# Shaping a nanobody against dynein light chain roadblock

The nanobody covers a surface of dynein light chain roadblock where a helix lies beside largely hydrophobic strands, bordered by loops and charged side chains.

Target sequence: MAFPPPLWEAEVEETLKRLQSQKGVQGIIVVNTEGIPIKSTMDNPTTTQYANLMHNFILKARSTVREIDPQNDLTFLRIRSKKNEIMVAPDKDYFLIVIQNPTE

Starting nanobody: EVQLVESGGGLVKPGGSLRLSCAASGRTISSLAMAWFRQAPGKEREFVSAIGLFGSIFYADSVKGRFTISRDNAKNSLYLQMNSLRAEDTAVYYCAAQEINWDIRNSESYDYWGQGTLVTVSS

The predicted pose of the binder on its target:
């Protein structure tokens, strides 16, 4: 059972709309620390695929940063490939995942 | 479009306090990640502090414990309370914003910038 939507949900929805409308943005997914999608601008099969695959990768990146320096923490992750770029911004108990066209 | 206007800069003695304000228009600041940067004469622009979209707060090591970042959604404004000021805090301070916390400490990640407000810490 969920409580009434928190204030941040309204603000996040506005931000997702603005980000999704930017040129080159393919999709946006918000996941919790367990890798469960809580907001997405993409269809369910695509959302599930990215959330499942990125969950393990994000956790490994975070642990790697902390293992190298326990006083450090992951603030940003960018993965560039031939066909897209996947950007991840951790913020409190959430990860924002944006899939976009490769930048120049 | 987002417009940012800083104010509150001035001359202050070492050990003093100053509060910077950044008034935003065009968008509610609750929908943006926001930051303060500063640039001293002859130096590169450096990160000071930021608030992420979901409320995470970040400080540069050089200002931790002395500076406090905050925002007031009702006034659509970002603030920087600067205490225990030192000569090395002398700089032009800039308010900046981006859609999300991409690279919170990297000035190149910020899309919107104010004009800056000068802070001079001098005897």
């Amino acid at each position: 059972m969920a409580f009434p939507p928190p204030l941040w949900e309204a603000e996040v929805e506005e931000t997702l709309k603005r980000l999704q409308s930017q040129k080159g943005v393919q999709g946006i997914i918000v996941v919790n620390t367990e890798g469960i999608p809580i907001k997405s601008t993409m269809d369910n099969p695509t959302t599930t695929q990215y959330a499942n695959l990125m969950h393990n990768f994000i956790l490994k990146a975070r642990s790697t940063v902390r293992e190298i320096d326990p006083q450090n923490d992951l603030t940003f992750l960018r993965i560039r490939s031939k066909k897209n770029e996947i950007m991840v911004a951790p913020d409190k108990d959430y990860f924002l995942i944006v899939i976009q066209n490769p930048t120049e | 479009e987002v417009q940012l206007v800083e104010s509150g800069g001035g001359l202050v003695k070492p050990g003093g306090s100053l509060r910077l304000s950044c008034a935003a228009s065009g968008r509610t600041i609750s929908s943006l990640a926001m930051a303060w940067f500063r640039q001293a004469p002859g130096k590169e622009r450096e990160f000071v502090s930021a608030i992420g979209l979901f409320g995470s707060i970040f400080y540069a090591d050089s200002v931790k414990g002395r500076f406090t970042i905050s925002r007031d959604n009702a006034k659509n404004s970002l603030y920087l309370q600067m205490n225990s000021l030192r000569a090395e805090d002398t700089a032009v301070y800039y308010c900046a914003a981006q859609e999300i916390n991409w690279d919170i400490r990297n000035s190149e990640s910020y899309d919107y910038w104010g004009q800056g407000t000068l802070v001079t810490v001098s005897s």

Every structure and outcome here is computed, and none comes from a binding experiment. Each mutant is built on the incumbent, the best design so far, and compared with it. Mutations are always in the binder, whose binding loops are CDR1, CDR2 and CDR3. Numbering is sequential along each chain and follows no antibody scheme.

## S56G

In CDR2, S56 rests against target D91 and hydrogen-bonds to it and to the backbone of target K92. What happens without its side chain?

Result: A predicted gain makes this the incumbent. G56 keeps only the backbone bond to D91, while binder F54 now reaches target V30 and L96. Glycine may let the loop settle closer to this hydrophobic patch.

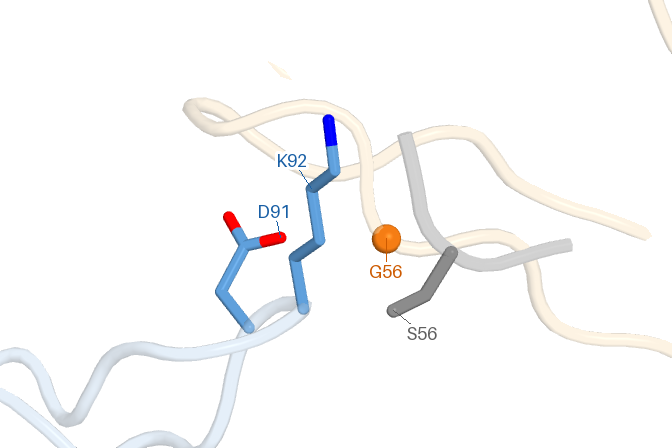
S56G beside target D91 and K92, with the old side chain gray, the new residue orange and target residues blue. These views use one predicted model apiece and draw its polar contacts as dashes; the discussion ignores those that don't recur across predictions.

## N101Q, W102Y and S109D

In CDR3, N101 grazes target F76 and A89 through D91, W102 lies against target F76, M87 and V98, and S109 has no lasting contact. How does changing all three fare?

Result: The mutant ranks higher and is carried forward. Q101 presses against D91, Y102 trades V98 for contact and a hydrogen bond with target Q100, and D109 brushes target R78. Better polar pairing may help, though the credit cannot be divided here.

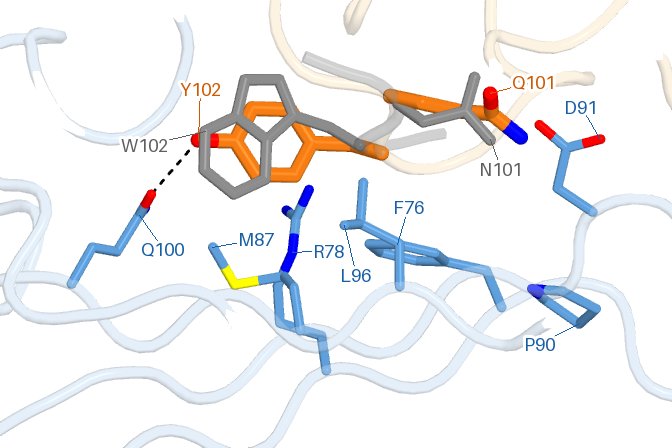
W102Y and N101Q among target F76, M87, D91 and Q100.

## Q101K

Binder Q101 sits against the acidic target D91. Does a positively charged lysine suit this spot?

Result: Lysine is predicted to weaken binding, so glutamine stays. K101 touches target A89 and D91 and bonds to the P90 backbone, but forms no salt bridge. Its charge may be poorly compensated, and binder Y102 also loses its packing against target Q100.

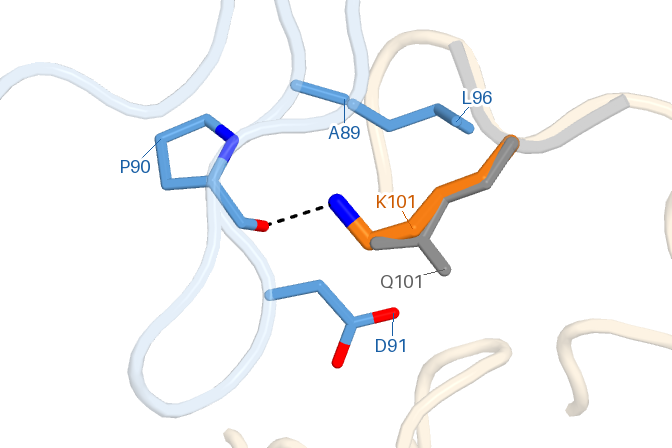
Q101K near target A89, P90, D91 and L96.

## G56A, I104L and R105Y

G56 bonds to target D91 through the backbone. In CDR3, I104 has no stable partner and R105 leans on target T75. What do these replacements bring?

Result: A predicted loss, and the incumbent stands. A56 adds contact with target D91 and K92, Y105 still meets T75, and binder Q101 loses its packing against D91. The added methyl at 56 may crowd the loop, but the other mutations could contribute.

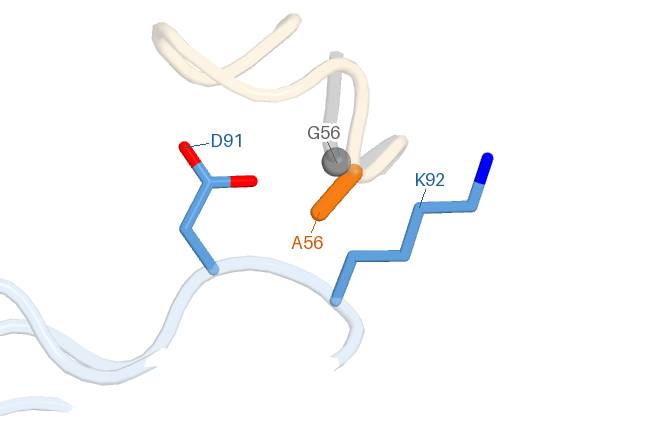
G56A beside target D91 and K92.

## I57T, Q101N and Y102W

I57 in CDR2 makes no lasting contact, Q101 meets target D91, and Y102 engages target F76, M87 and Q100. What if threonine at 57 accompanies the original residues at 101 and 102?

Result: This combination ranks lower and is dropped. N101 hydrogen-bonds to D91, and W102 adds target V98 but lacks the bond to Q100. A larger ring may not make up for that bond, although its effect is not isolated.

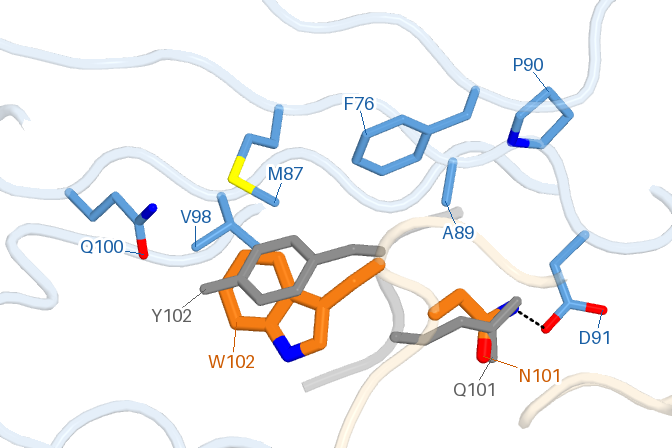
Y102W and Q101N with target F76, M87, D91, V98 and Q100.

## G56S, Q101S and Y102F

G56 and Q101 both contact target D91, while Y102 hydrogen-bonds to target Q100. How do two serines and a phenylalanine compare?

Result: The predicted loss is large, and none is kept. The model cannot place the mutant reliably, so contacts offer no explanation.

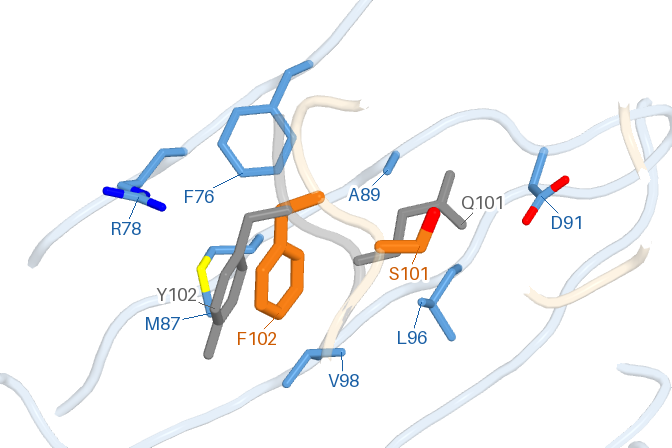
Y102F and Q101S with target F76, M87, D91 and L96.

## Y102F

The Y102 ring lies against target F76, M87 and Q100, with a hydrogen bond to the last. What does removing just its hydroxyl do?

Result: Phenylalanine ranks lower, so tyrosine remains. The ring keeps the same neighbours but loses the bond, suggesting that the hydroxyl is useful where this hydrophobic patch meets polar Q100.

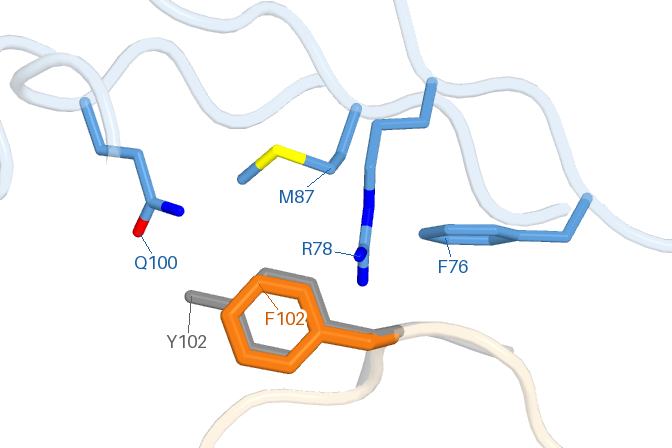
Y102F among target F76, R78, M87 and Q100.

## I29V, I57T and I104L

These isoleucines, one in each CDR, make no persistent contact with the target. Does replacing them matter?

Result: Together they are predicted to strengthen binding, and all enter the incumbent. None of the new residues engages the target. Binder R27 regains contact with target R18, while binder E99 loses a hydrogen bond to target Q22. These shifts do not clearly explain the gain.

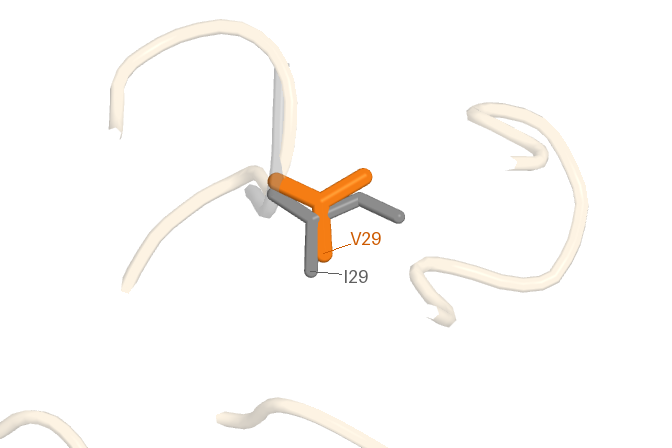
I29V, with no target residue near enough to draw.

## L32M

L32 in CDR1 also lacks a regular partner on the target. What comes of a more flexible methionine?

Result: The mutant ranks higher and becomes the incumbent. M32 makes no lasting contact either, and binder Q101 loses its packing against target D91. Contacts leave the gain unexplained, though packing within the nanobody might improve.

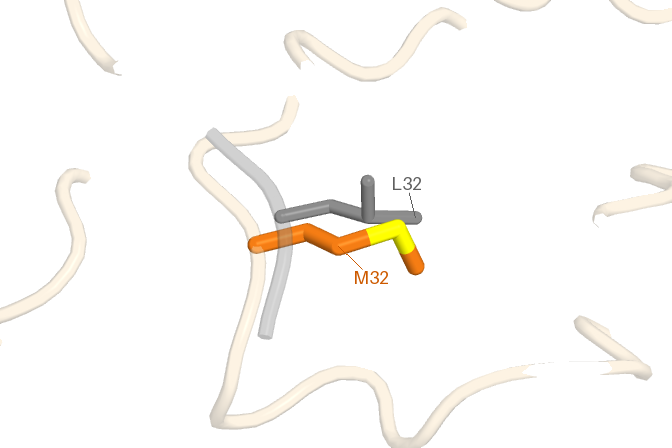
L32M, with no target residue within drawing range.

## R27K

R27 in CDR1 lies against R18 on the target helix, despite their like charges. Can lysine take its place?

Result: A large predicted loss leaves arginine in place. K27 has no stable hold on the target. Arginines can stack their flat guanidinium groups, an arrangement lysine cannot copy, which may explain the difference.

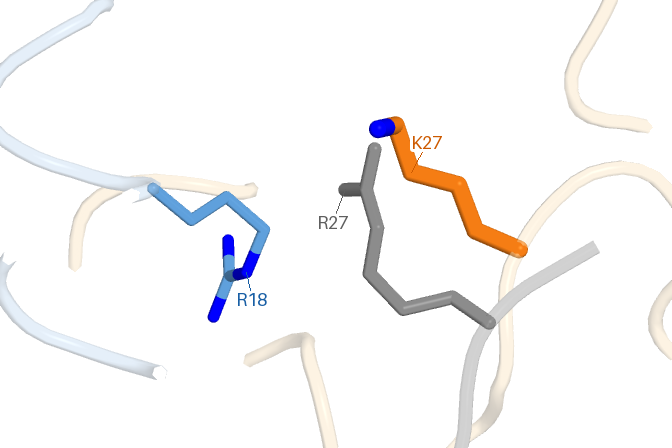
R27K beside target R18.

## D103R

D103 in CDR3 rests on target F76. What follows from reversing its charge?

Result: Arginine is predicted to weaken binding sharply and is discarded. No dependable binding geometry emerges. Extra bulk or repulsion from nearby target R78 is a possible cause.

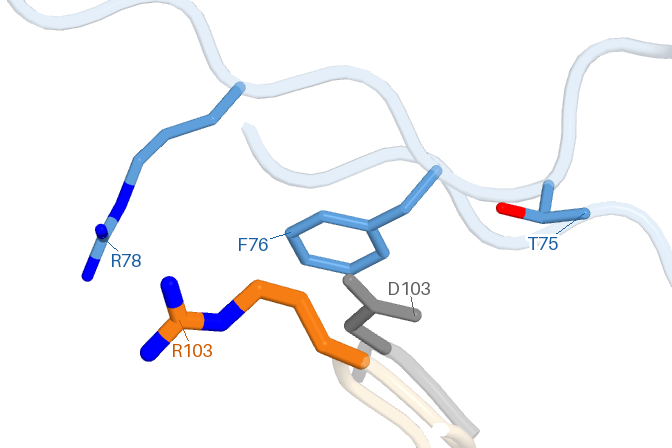
D103R near target T75, F76 and R78.

## Q101N

In the incumbent, Q101 hydrogen-bonds to target D91 and touches target L96. How does a shorter amide perform?

Result: It ranks far lower, with no trustworthy placement, and Q101 stays. Glutamine's reach may matter here. Asparagine does bond to D91 in earlier designs, so the size of the penalty probably depends on the surrounding sequence.

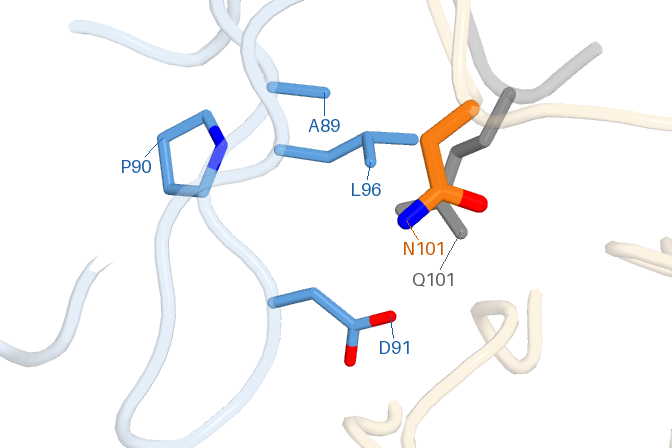
Q101N laid onto the earlier design's pose, near target A89, P90, D91 and L96.

## G52H, F54Y and D109W

In CDR2, G52 skims target D91, and F54 nestles among target V30, D91, Y94 and L96. D109 now forms a salt bridge with target R78. What do larger residues do at these sites?

Result: They bring a steep predicted loss and are not retained. The complex is too uncertain to read. Crowding near D91, a hydroxyl in a hydrophobic patch or removal of the salt bridge could each contribute.

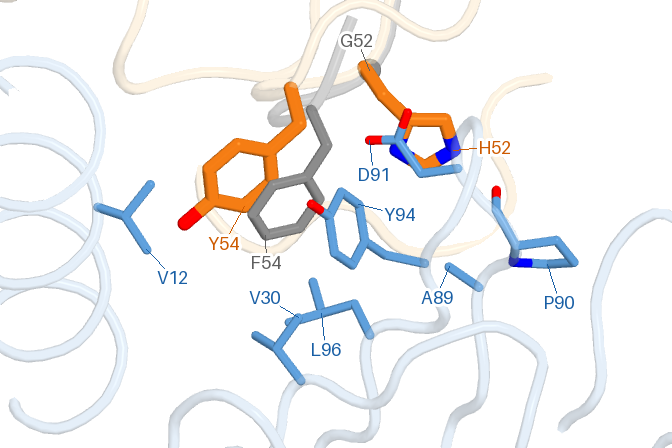
F54Y and G52H laid onto the earlier design's pose, among target V30, D91, Y94 and L96.

## G55D, G56W and Y102V

G55 in CDR2 lightly contacts target D91 and K92, G56 bonds to D91, and Y102 covers target F76, M87, V98 and Q100. What if both glycines grow and the tyrosine shrinks?

Result: The mutant ranks far below the incumbent, which stays. Its position on the target is unresolved. Bulk and negative charge near D91 may be costly, as may losing the aromatic ring.

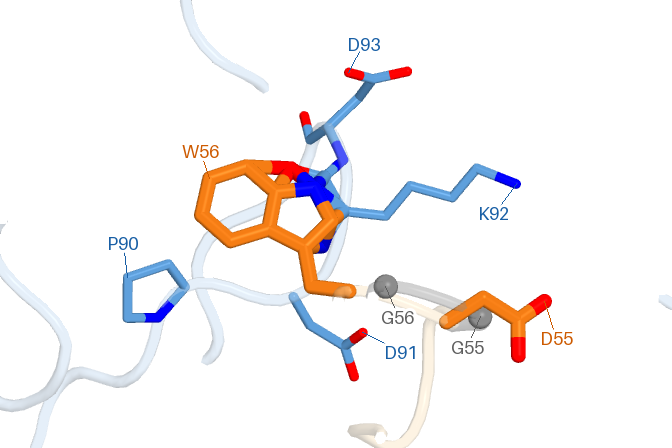
G56W and G55D beside target P90, D91, K92 and D93.

## S30G

S30 in CDR1 only just reaches target E11. Does its side chain count?

Result: The ranking is essentially unchanged, and the incumbent keeps serine. G30 has no regular contact, while binder F54 picks up target W8. The serine's glancing contact probably contributes little.

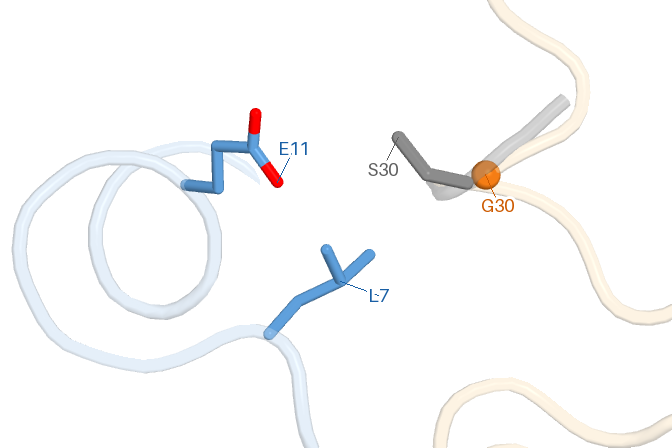
S30G near target L7 and E11.

## G52D, F58L and Q101Y

G52 grazes target D91, F58 in CDR2 brushes target P90 and D91, and Q101 engages target D91 and L96. How does this trio of mutations fare?

Result: Binding is predicted to weaken greatly, and the mutant is set aside without a reliable model of its contacts. Aspartate may repel D91, or tyrosine may be too bulky at 101.

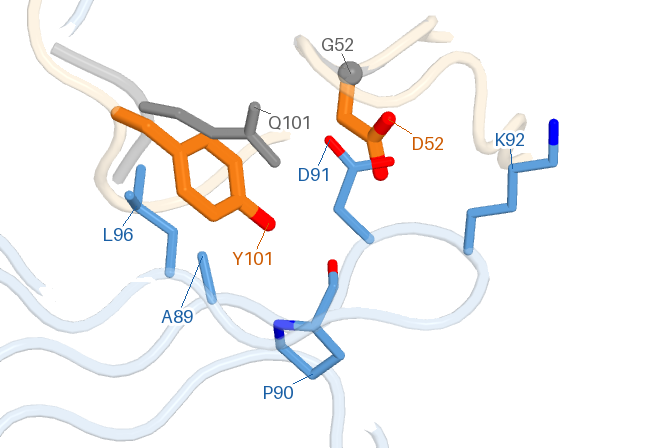
Q101Y and G52D laid onto the earlier design's pose, near target P90, D91 and L96.

## The final design

The best design overall is the incumbent established by L32M: EVQLVESGGGLVKPGGSLRLSCAASGRTVSSMAMAWFRQAPGKEREFVSAIGLFGGTFYADSVKGRFTISRDNAKNSLYLQMNSLRAEDTAVYYCAAQEIQYDLRNSEDYDYWGQGTLVTVSS

It carries I29V, L32M, S56G, I57T, N101Q, W102Y, I104L and S109D. It ranks far higher than the start, and its predicted interface is moderately confident.

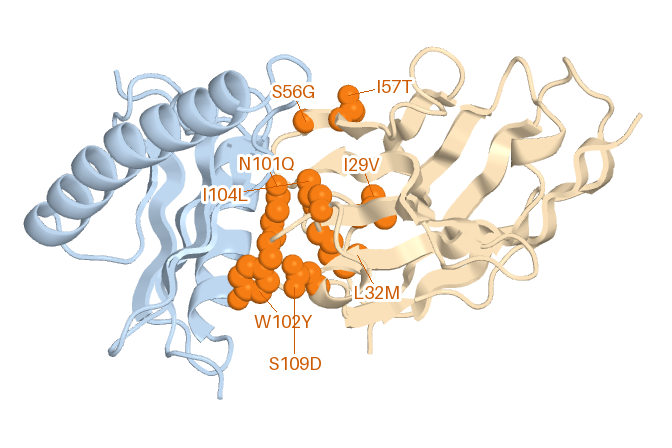
The final complex, with the target pale blue, the binder pale orange and side chains that differ from the start as orange spheres.

## What does this target want from a binder?

The predictions favor aromatic rings over the hydrophobic strands. Binder F54 covers target V30, Y94 and L96, while binder Y102 covers target F76, M87 and V98 and offers its hydroxyl to target Q100.

Around target D91, they favor backbone hydrogen bonds from binder L53, F54 and G56, with no side chain at 56 and a neutral glutamine at 101. Along the helix, arginine at binder 27 lies against target R18, which also forms a salt bridge with binder E99. Binder D109 pairs similarly with target R78. Modest changes away from the interface can help too.

The predictions disfavor lysine at binder 27 or 101, asparagine at 101, phenylalanine at 102 and arginine at 103. Enlarging the binder's glycines at 52 and 55 also looks risky, although that evidence comes only from combined mutations.